An antibody Fv against the helical surface of osmotically inducible protein Y

The surface this antibody covers on osmotically inducible protein Y, from Pseudomonadota, is mostly helical. A patch of alanines offers nonpolar contact close to the backbone, bordered by acidic side chains, an arginine and several aromatic rings, one of them on a loop. All structures and binding effects described here are computed predictions, not measurements.

Target sequence: MKWDTAIPSDAVKAKVEKGWVTLTGEVDWHYQQDATAYDVRGLWGVVGVSNEITIKPRPNTSKIRDDIIVALDRSWFDPATINVTAQGGKVKLTGNVKSWYERDEATAAAWAAAGTTNVENDIAVI

Starting heavy and light variable domains: VH: QVQLVQSGAEVKKPGASVKVSCKAFGYNFIYFHIHWVRQAPGQGLEWVGWILPMSGLTNYAQKFQGRVTMTRDTSISTAYMELSRLRSDDTAVYYCARLDYFTAGFDIWGQGTMVTVSS VL: DIQMTQSPSSVSASVGDRVTIACRASESIRNKFNWYQQRPGKAPQLLIYAASNLHSGVPSRFSGSGSGTDFTLTINSLQPEDFATYYCQQLASPSSTFGGGTKLEIK

The predicted pose of the binder on its target:
């Protein structure tokens, strides 16, 4: 897989059956998972993509919550109404913010943390 | 390695537009703001705006509102800044920079793109 | 927008000197404040973040202090590589601003 220099060249495999592409393998980051599916979806003859790429758990995942809290505290909005929980790489955001901008910023901060593999954003916009 | 690589220098006439690209390597492009900062010859740094590639949301300095458009192509990890109705005082080096959420600082900068606006 | 007033605009100093650069915000920004160093012909580099934290690789002769509206950068025992331009920045709102810069020149 050499279409995108952000993706390790041997981390992903594709299986093609009648225009349906199934992607497997393991990458370090969510953007690599997404980028691979996006690259394949644009090829001629592709009718669908099953993205079965997994995200590698990272060392020090036990500090994911703390890193996200630091990131939120450094933002320009008041993050005091946001709660962060993490179990392994799975992050859940709850609470409330005053705008969709702030909700998007919180999601981005959570995904930017090393070791995040999933983000559930249950923040309410009030 | 984490880096931002910008497109080459541009020479433009007043009234034209310029579009500068900023390609990201080695990190999760869509979750970090890309900020644009310019510096006229011999002058200080001037903040232009940001884009969050995940959503495409932008925020522009008031001075540039109506003349600047920031976009991105997430499939190639590239951000763009387009400045229209150029005038001679838009002559500057234009930088892209990544906002690192954990420092709240611009920890990675592109090499800069010189844009010269002359008659 | 939050205005950042930086002083002095230039300073002339010798190797080994102690230099202090000031920056004032037009409203309280708590610690949402950074310092950058820019060498001639180069992009700026993050020096200090959150008012007082040294960025990775920054020598300990640099220090930052302040909170709210008044911030300082101190360089103890200047080295030849420290002759550069220094910029302060606020990130307390969605619209960031930089100070006007302080050019540190060798005497």
């Amino acid at each position: 897989m050499k279409w995108d220099t952000a993706i390790p060249s041997d981390a992903v495999k594709a299986k093609v059956e009648k225009g349906w592409v199934t992607l497997t393998g393991e990458v370090d980051w969510h953007y690599q998972q997404d980028a691979t599916a996006y690259d394949v979806r644009g090829l001629w003859g592709v009718v669908g993509v099953s993205n079965e790429i997994t995200i590698k758990p990272r060392p020090n995942t036990s500090k994911i919550r703390d890193d996200i809290i630091v990131a939120l505290d450094r933002s320009w909005f008041d993050p005091a109404t946001i709660n962060v929980t993490a179990q392994g790489g799975k992050v859940k955001l709850t609470g409330n913010v005053k705008s969709w901008y702030e909700r998007d910023e919180a999601t981005a901060a959570a995904w930017a943390a090393a070791g995040t593999t999933n983000v559930e954003n249950d923040i309410a916009v009030i | 390695q984490v880096q931002l690589v910008q497109s080459g220098a541009e020479v433009k006439k007043p009234g034209a537009s310029v579009k500068v690209s900023c390609k990201a390597f080695g990190y999760n492009f869509i979750y970090f703001h890309i900020h644009w900062v310019r510096q006229a010859p011999g002058q200080g740094l001037e903040w232009v705006g940001w884009i969050l590639p995940m959503s495409g949301l932008t925020n522009y300095a008031q001075k540039f509102q109506g003349r600047v458009t920031m976009t991105r192509d997430t499939s190639i990890s590239t951000a763009y800044m387009e400045l229209s109705r150029l005038r001679s005082d838009d002559t500057a080096v234009y930088y892209c920079a990544r906002l690192d959420y954990f420092t709240a600082g611009f920890d990675i900068w592109g090499q800069g793109t010189m844009v010269t606006v002359s008659s | 927008d939050i205005q950042m007033t930086q002083s002095p605009s230039s300073v002339s100093a010798s190797v080994g000197d102690r230099v202090t650069i000031a920056c004032r915000a037009s409203e309280s920004i708590r610690n949402k404040f950074n310092w950058y160093q820019q060498r001639p012909g180069k992009a700026p580099q993050l020096l200090i973040y959150a008012a007082s934290n040294l960025h990775s690789g920054v020598p300990s002769r640099f220090s930052g202090s302040g909170s709210g509206t008044d911030f300082t950068l101190t360089i103890n025992s200047l080295q030849p590589e420290d002759f550069a331009t220094y910029y302060c920045q606020q990130l307390a709102s969605p619209s960031s601003t930089f100070g006007g810069g302080t050019k540190l020149e060798i005497k």

Numbering is sequential along each chain and follows no antibody scheme. In the starting model, heavy Tyr31, Phe32, Tyr101 and Phe102 gather around target Ala112, while heavy Leu52 and Met54 lie against target Asp104 and Ala108. The light chain meets the stretch from target Asp73 to Trp76. Each trial makes a substitution in the working design, the best so far, and is compared with it.

The first trial is heavy Phe32→Tyr, and predicted affinity matches that of the starting design. This CDR-H1 ring rests against target Ala112 either way, and tyrosine adds a hydrogen bond to that residue's backbone. The bond may only repay the cost of removing water from the hydroxyl. Phenylalanine stays.

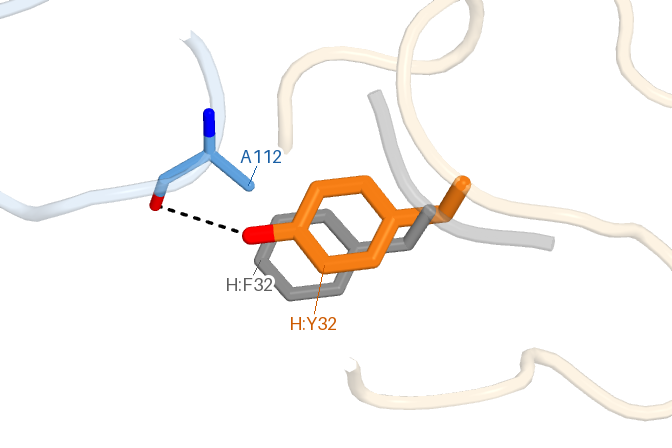
Heavy Phe32→Tyr beside target Ala112, with the old side chain in gray, the new one in orange and the target in blue. Throughout, dashed lines are the polar contacts of just the one model drawn; the text follows the consensus of the predictions, so the two can differ.

Heavy Tyr31→Phe seems neutral for binding in the model. The tyrosine, also in CDR-H1, lies across target Ala108, Trp111 and Ala112, whereas phenylalanine keeps only the tryptophan contact. An aromatic ring against that indole apparently suffices without the hydroxyl. The substitution is not carried forward.

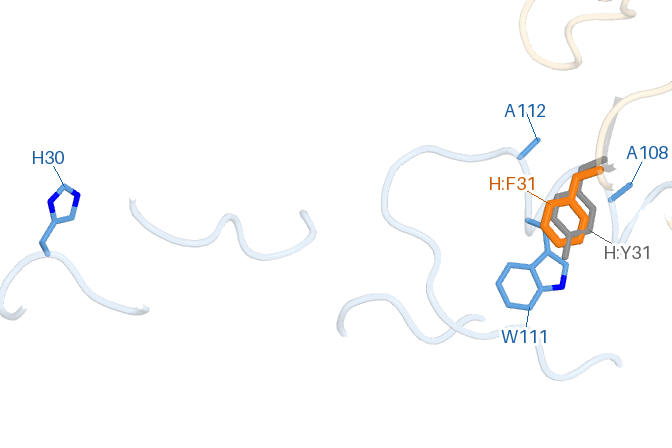
Heavy Tyr31→Phe with target His30, Ala108, Trp111 and Ala112.

The modelled complex suggests that light Ser93→Arg leaves binding about the same. Serine in this CDR-L3 position only grazes target Trp76, and arginine does no more. Its long, flexible side chain finds no acidic partner on the target and probably remains in water. Serine is retained.

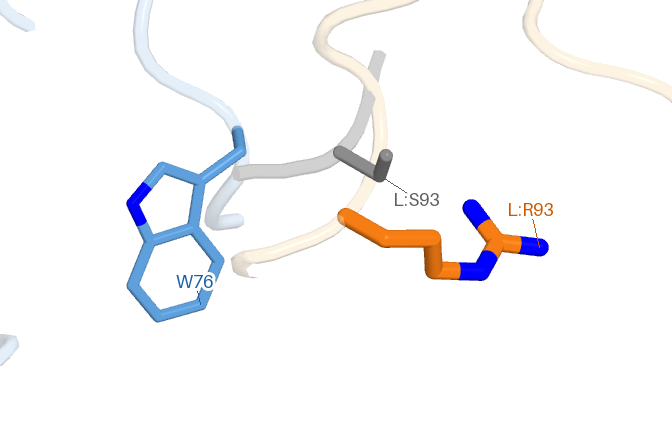
Light Ser93→Arg near target Trp76.

With light Ser93→Gly, computed affinity is again level with the working design. Glycine remains at the fringe of target Trp76, so removing the side chain sacrifices no substantial contact. The serine hydroxyl appears to contribute little, and the working design is unchanged.

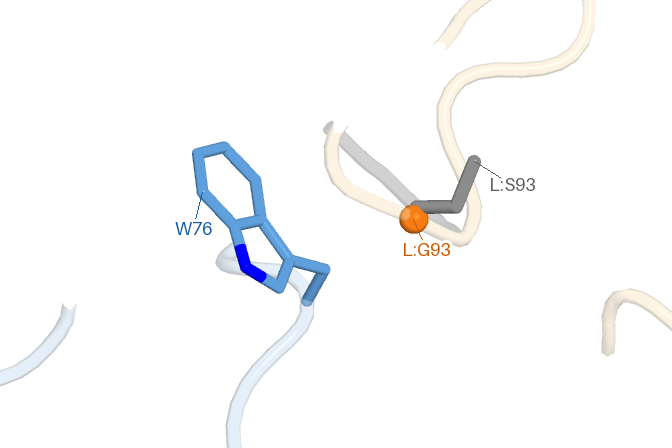
Light Ser93→Gly near target Trp76.

Heavy His33→Val appears to make little difference to predicted binding. The CDR-H1 histidine contacts target Trp76 and Glu105 and hydrogen-bonds to the glutamate. Valine gives these up and merely brushes target Tyr101, while light Tyr49 loses its contact with target Arg74. The contacts do not explain why these losses cost so little. Valine is not adopted.

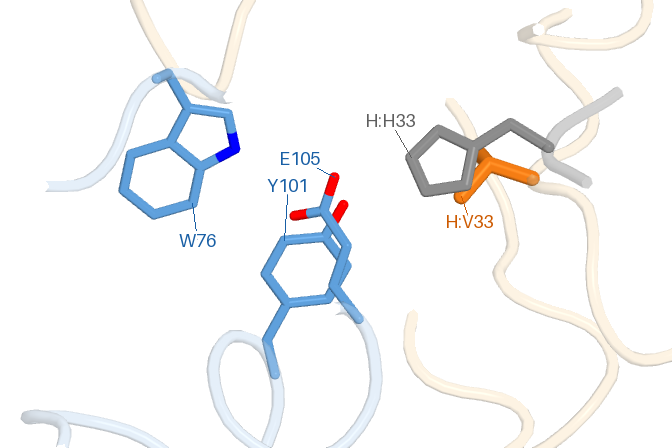
Heavy His33→Val among target Trp76, Tyr101 and Glu105.

Modelling indicates that heavy His33→Tyr tightens binding. Tyrosine lies against target Glu105, although in this model it lacks histidine's hydrogen bond and its contact with target Trp76. Elsewhere, heavy Ser55 gains a hydrogen bond to target Asp104, and light Tyr49 parts from target Arg74. The larger ring may seat the neighbouring CDR-H2 better along the acidic side of the helix, which valine may be too small to do. Heavy Tyr33 enters the working design.

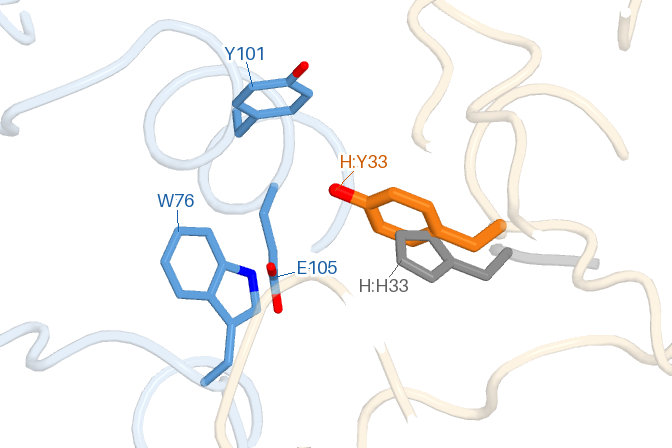
Heavy His33→Tyr among target Trp76, Tyr101 and Glu105.

The next trial is heavy Phe32→His, and predicted affinity decreases. Phenylalanine sits against target Ala112, which the smaller, more polar imidazole hardly reaches. Since tyrosine is tolerated here, the likely requirement is a six-membered ring with a nonpolar face to cover the alanine methyl group. Phenylalanine is kept.

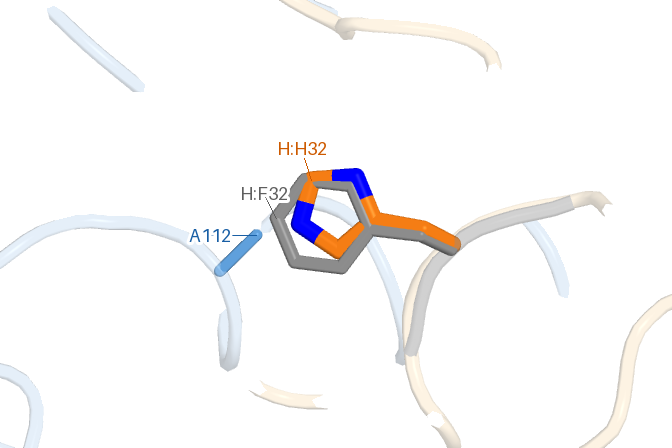
Heavy Phe32→His beside target Ala112, with the old binder laid onto the new pose.

Light Ser93→Phe seems to hurt modelled binding severely. Both residues make only glancing contact with target Trp76, so the contacts leave the loss unexplained. A rigid ring might crowd CDR-L3 where glycine or a flexible arginine does not, though those trials precede the change at heavy position 33. Serine stays.

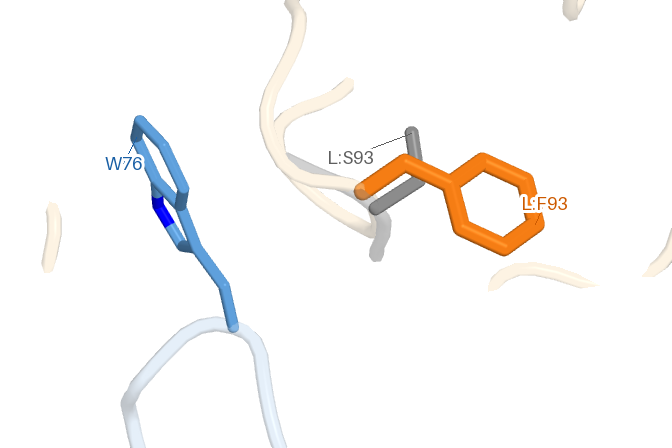
Light Ser93→Phe near target Trp76.

The modelled complex suggests that heavy Tyr101→Pro does not appreciably change binding. This CDR-H3 tyrosine covers target Ala108, Ala109 and Ala112, whereas proline only skims target Ala71, Arg74 and Ala112. Heavy Met54 also loses target Ala108, but heavy Phe102 gains contact with target Ala112 and Ala113. The neighbouring ring may thus compensate by taking over part of the alanine patch. The working design keeps tyrosine.

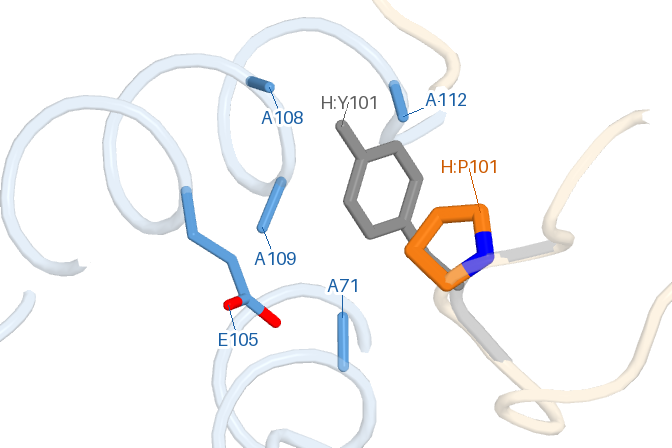
Heavy Tyr101→Pro with target Ala71, Glu105, Ala108, Ala109 and Ala112.

With light Pro94→Leu, predicted affinity increases greatly. Proline in this CDR-L3 position contacts target Trp76, and leucine keeps that contact while also reaching target Tyr101. A branched aliphatic side chain suits aromatic faces, and this one bridges a target loop and helix. The added nonpolar burial is a plausible source of the gain, although freeing the backbone from proline's ring could contribute. Light Leu94 is carried forward alongside heavy Tyr33.

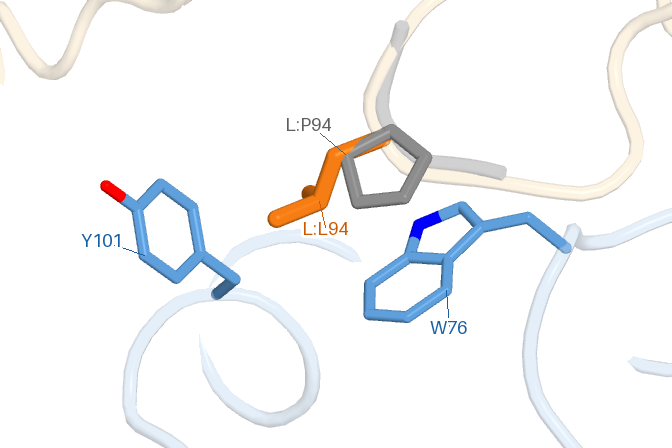
Light Pro94→Leu with target Trp76 and Tyr101, the old binder laid onto the new pose.

Heavy Leu52→Ile appears very damaging to predicted binding. Leucine in CDR-H2 fits against target Asp104 and Ala108, one helical turn apart. The isoleucine variant cannot be placed reliably on the target, so its contacts are unknown. The two residues are isomers, which points to shape: branching next to the backbone may spoil a close fit or disturb the loop. Leucine remains.

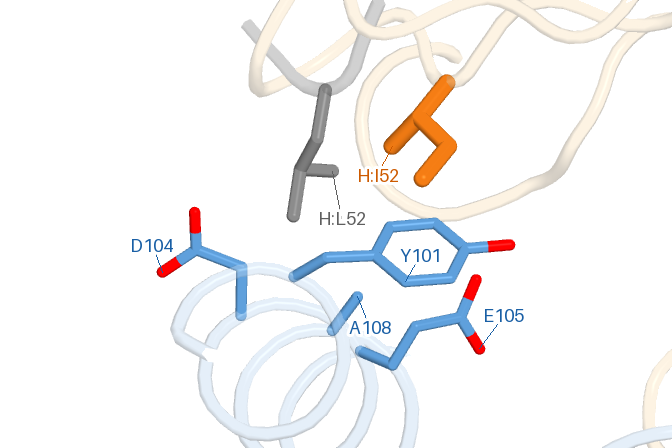
Heavy Leu52→Ile with target Tyr101, Asp104, Glu105 and Ala108.

Modelling indicates that heavy Tyr31→Gly loosens binding greatly. In the working design the tyrosine leans on target Trp111, while glycine scarcely meets that residue or target Ala108 and Ala112. The antibody shifts, bringing heavy Asn28 against target Trp29 and into a hydrogen bond with the target Trp111 backbone, and heavy Ile30 against target Tyr31. Meanwhile heavy Ala104 leaves target Arg74, and light Lys32 loses its hydrogen bond to the target Asp73 backbone. Given the tolerance for phenylalanine, the ring probably helps set the position of the whole Fv. Tyrosine is retained.

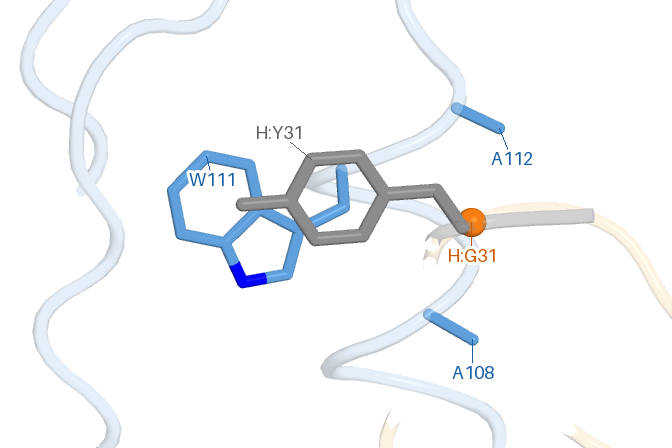
Heavy Tyr31→Gly with target Ala108, Trp111 and Ala112, the old binder laid onto the new pose.

For light Arg30→Lys, computed affinity is about equal to that of the working design. The CDR-L1 arginine only brushes target Ser75 and Trp76, and lysine makes no lasting contact. The exchange preserves the charge at a peripheral position where there seems little to lose. Arginine stays.

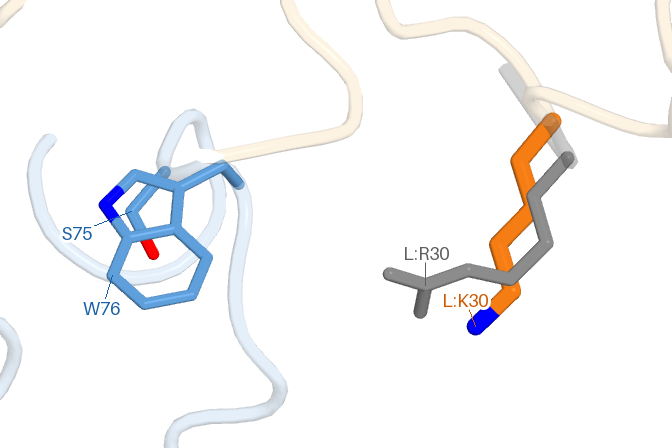
Light Arg30→Lys near target Ser75 and Trp76.

Heavy Phe102→Trp seems to help binding in the model. In the working design this CDR-H3 phenylalanine contacts target Asp67 and Val70. Tryptophan spreads over target Val70, Ala71, Ala112 and Ala113 and adds a hydrogen bond to the target Asp67 backbone. The bond from the binder's backbone to target Arg74 persists, and heavy Tyr101 gains contact with target Ala71. The indole probably suits this site because it is broad enough to span two helical segments and carries a hydrogen-bond donor that a phenyl ring lacks. Heavy Trp102 joins the working design.

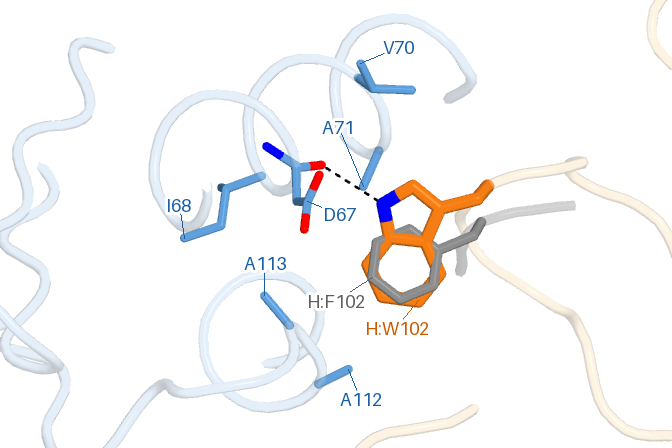
Heavy Phe102→Trp among target Asp67, Ile68, Val70, Ala71, Ala112 and Ala113.

The calculations suggest that heavy Leu52→Lys loosens binding sharply. Leucine lies against target Asp104 and Ala108, but with lysine no dependable arrangement of the complex emerges. A nearby carboxylate might seem to invite a positive charge, yet burying an ammonium group is costly unless it pairs well. Together with the isoleucine result, this suggests a need for both leucine's shape and its nonpolar character. The substitution is dropped.

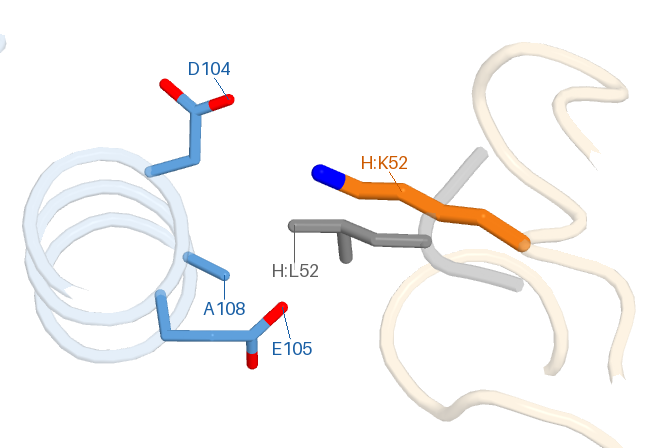
Heavy Leu52→Lys with target Asp104, Glu105 and Ala108.

With heavy Phe32→Asp, predicted affinity falls far below that of the working design. The ring that covers target Ala112 is gone, and the modelled complex is too uncertain to assign new contacts. A short, charged side chain is presumably a poor partner for a methyl group, consistent with the tolerance for tyrosine and the loss with histidine. Phenylalanine stays.

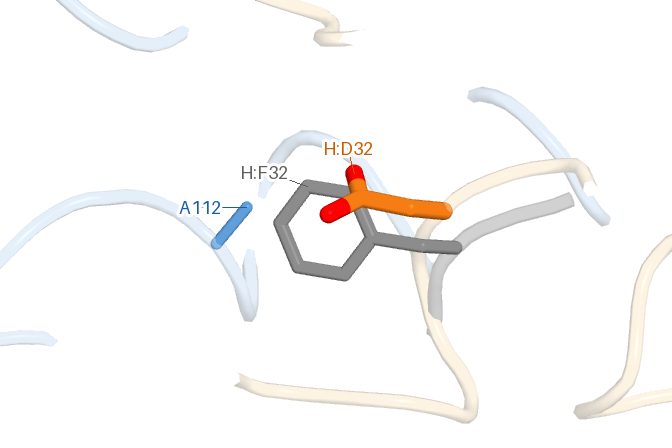
Heavy Phe32→Asp beside target Ala112.

The best design overall carries heavy His33→Tyr/Phe102→Trp and light Pro94→Leu. It is predicted to bind far better than the starting design, and its interface is modelled with confidence.

Final sequences: VH: QVQLVQSGAEVKKPGASVKVSCKAFGYNFIYFYIHWVRQAPGQGLEWVGWILPMSGLTNYAQKFQGRVTMTRDTSISTAYMELSRLRSDDTAVYYCARLDYWTAGFDIWGQGTMVTVSS VL: DIQMTQSPSSVSASVGDRVTIACRASESIRNKFNWYQQRPGKAPQLLIYAASNLHSGVPSRFSGSGSGTDFTLTINSLQPEDFATYYCQQLASLSSTFGGGTKLEIK

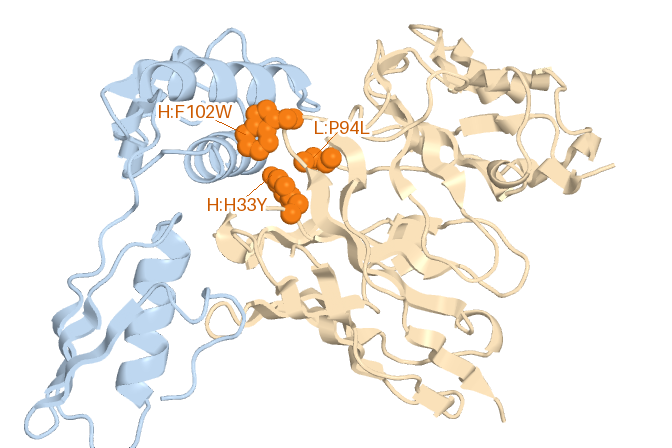
The whole final complex, with the target in pale blue, the binder in pale orange and the side chains that differ from the start as orange spheres.

Against this target, the predictions favor large rings over the alanine patch and its borders. Heavy position 31 takes tyrosine or phenylalanine against target Trp111, and heavy position 32 takes either ring against target Ala112. At heavy position 102, tryptophan is preferred, combining broad coverage with a bond to the target backbone. Along the acidic side, the models favor leucine at heavy position 52 and tyrosine at heavy position 33, which in the final complex hydrogen-bonds to target Glu105 while heavy Ser55 bonds to target Asp104. On the light chain, they favor leucine at position 94, where it reaches both target Trp76 and Tyr101.

The predictions argue against glycine at heavy position 31, histidine or aspartate at heavy position 32, isoleucine or lysine at heavy position 52, and phenylalanine at light position 93. Heavy position 101 tolerates proline despite the tyrosine's extensive contacts, and the other substitutions at light positions 30 and 93 bring no expected gain. Overall, the modelled surface favors closely fitted nonpolar side chains, and an extra hydrogen bond or a complementary charge does not by itself assure stronger predicted binding.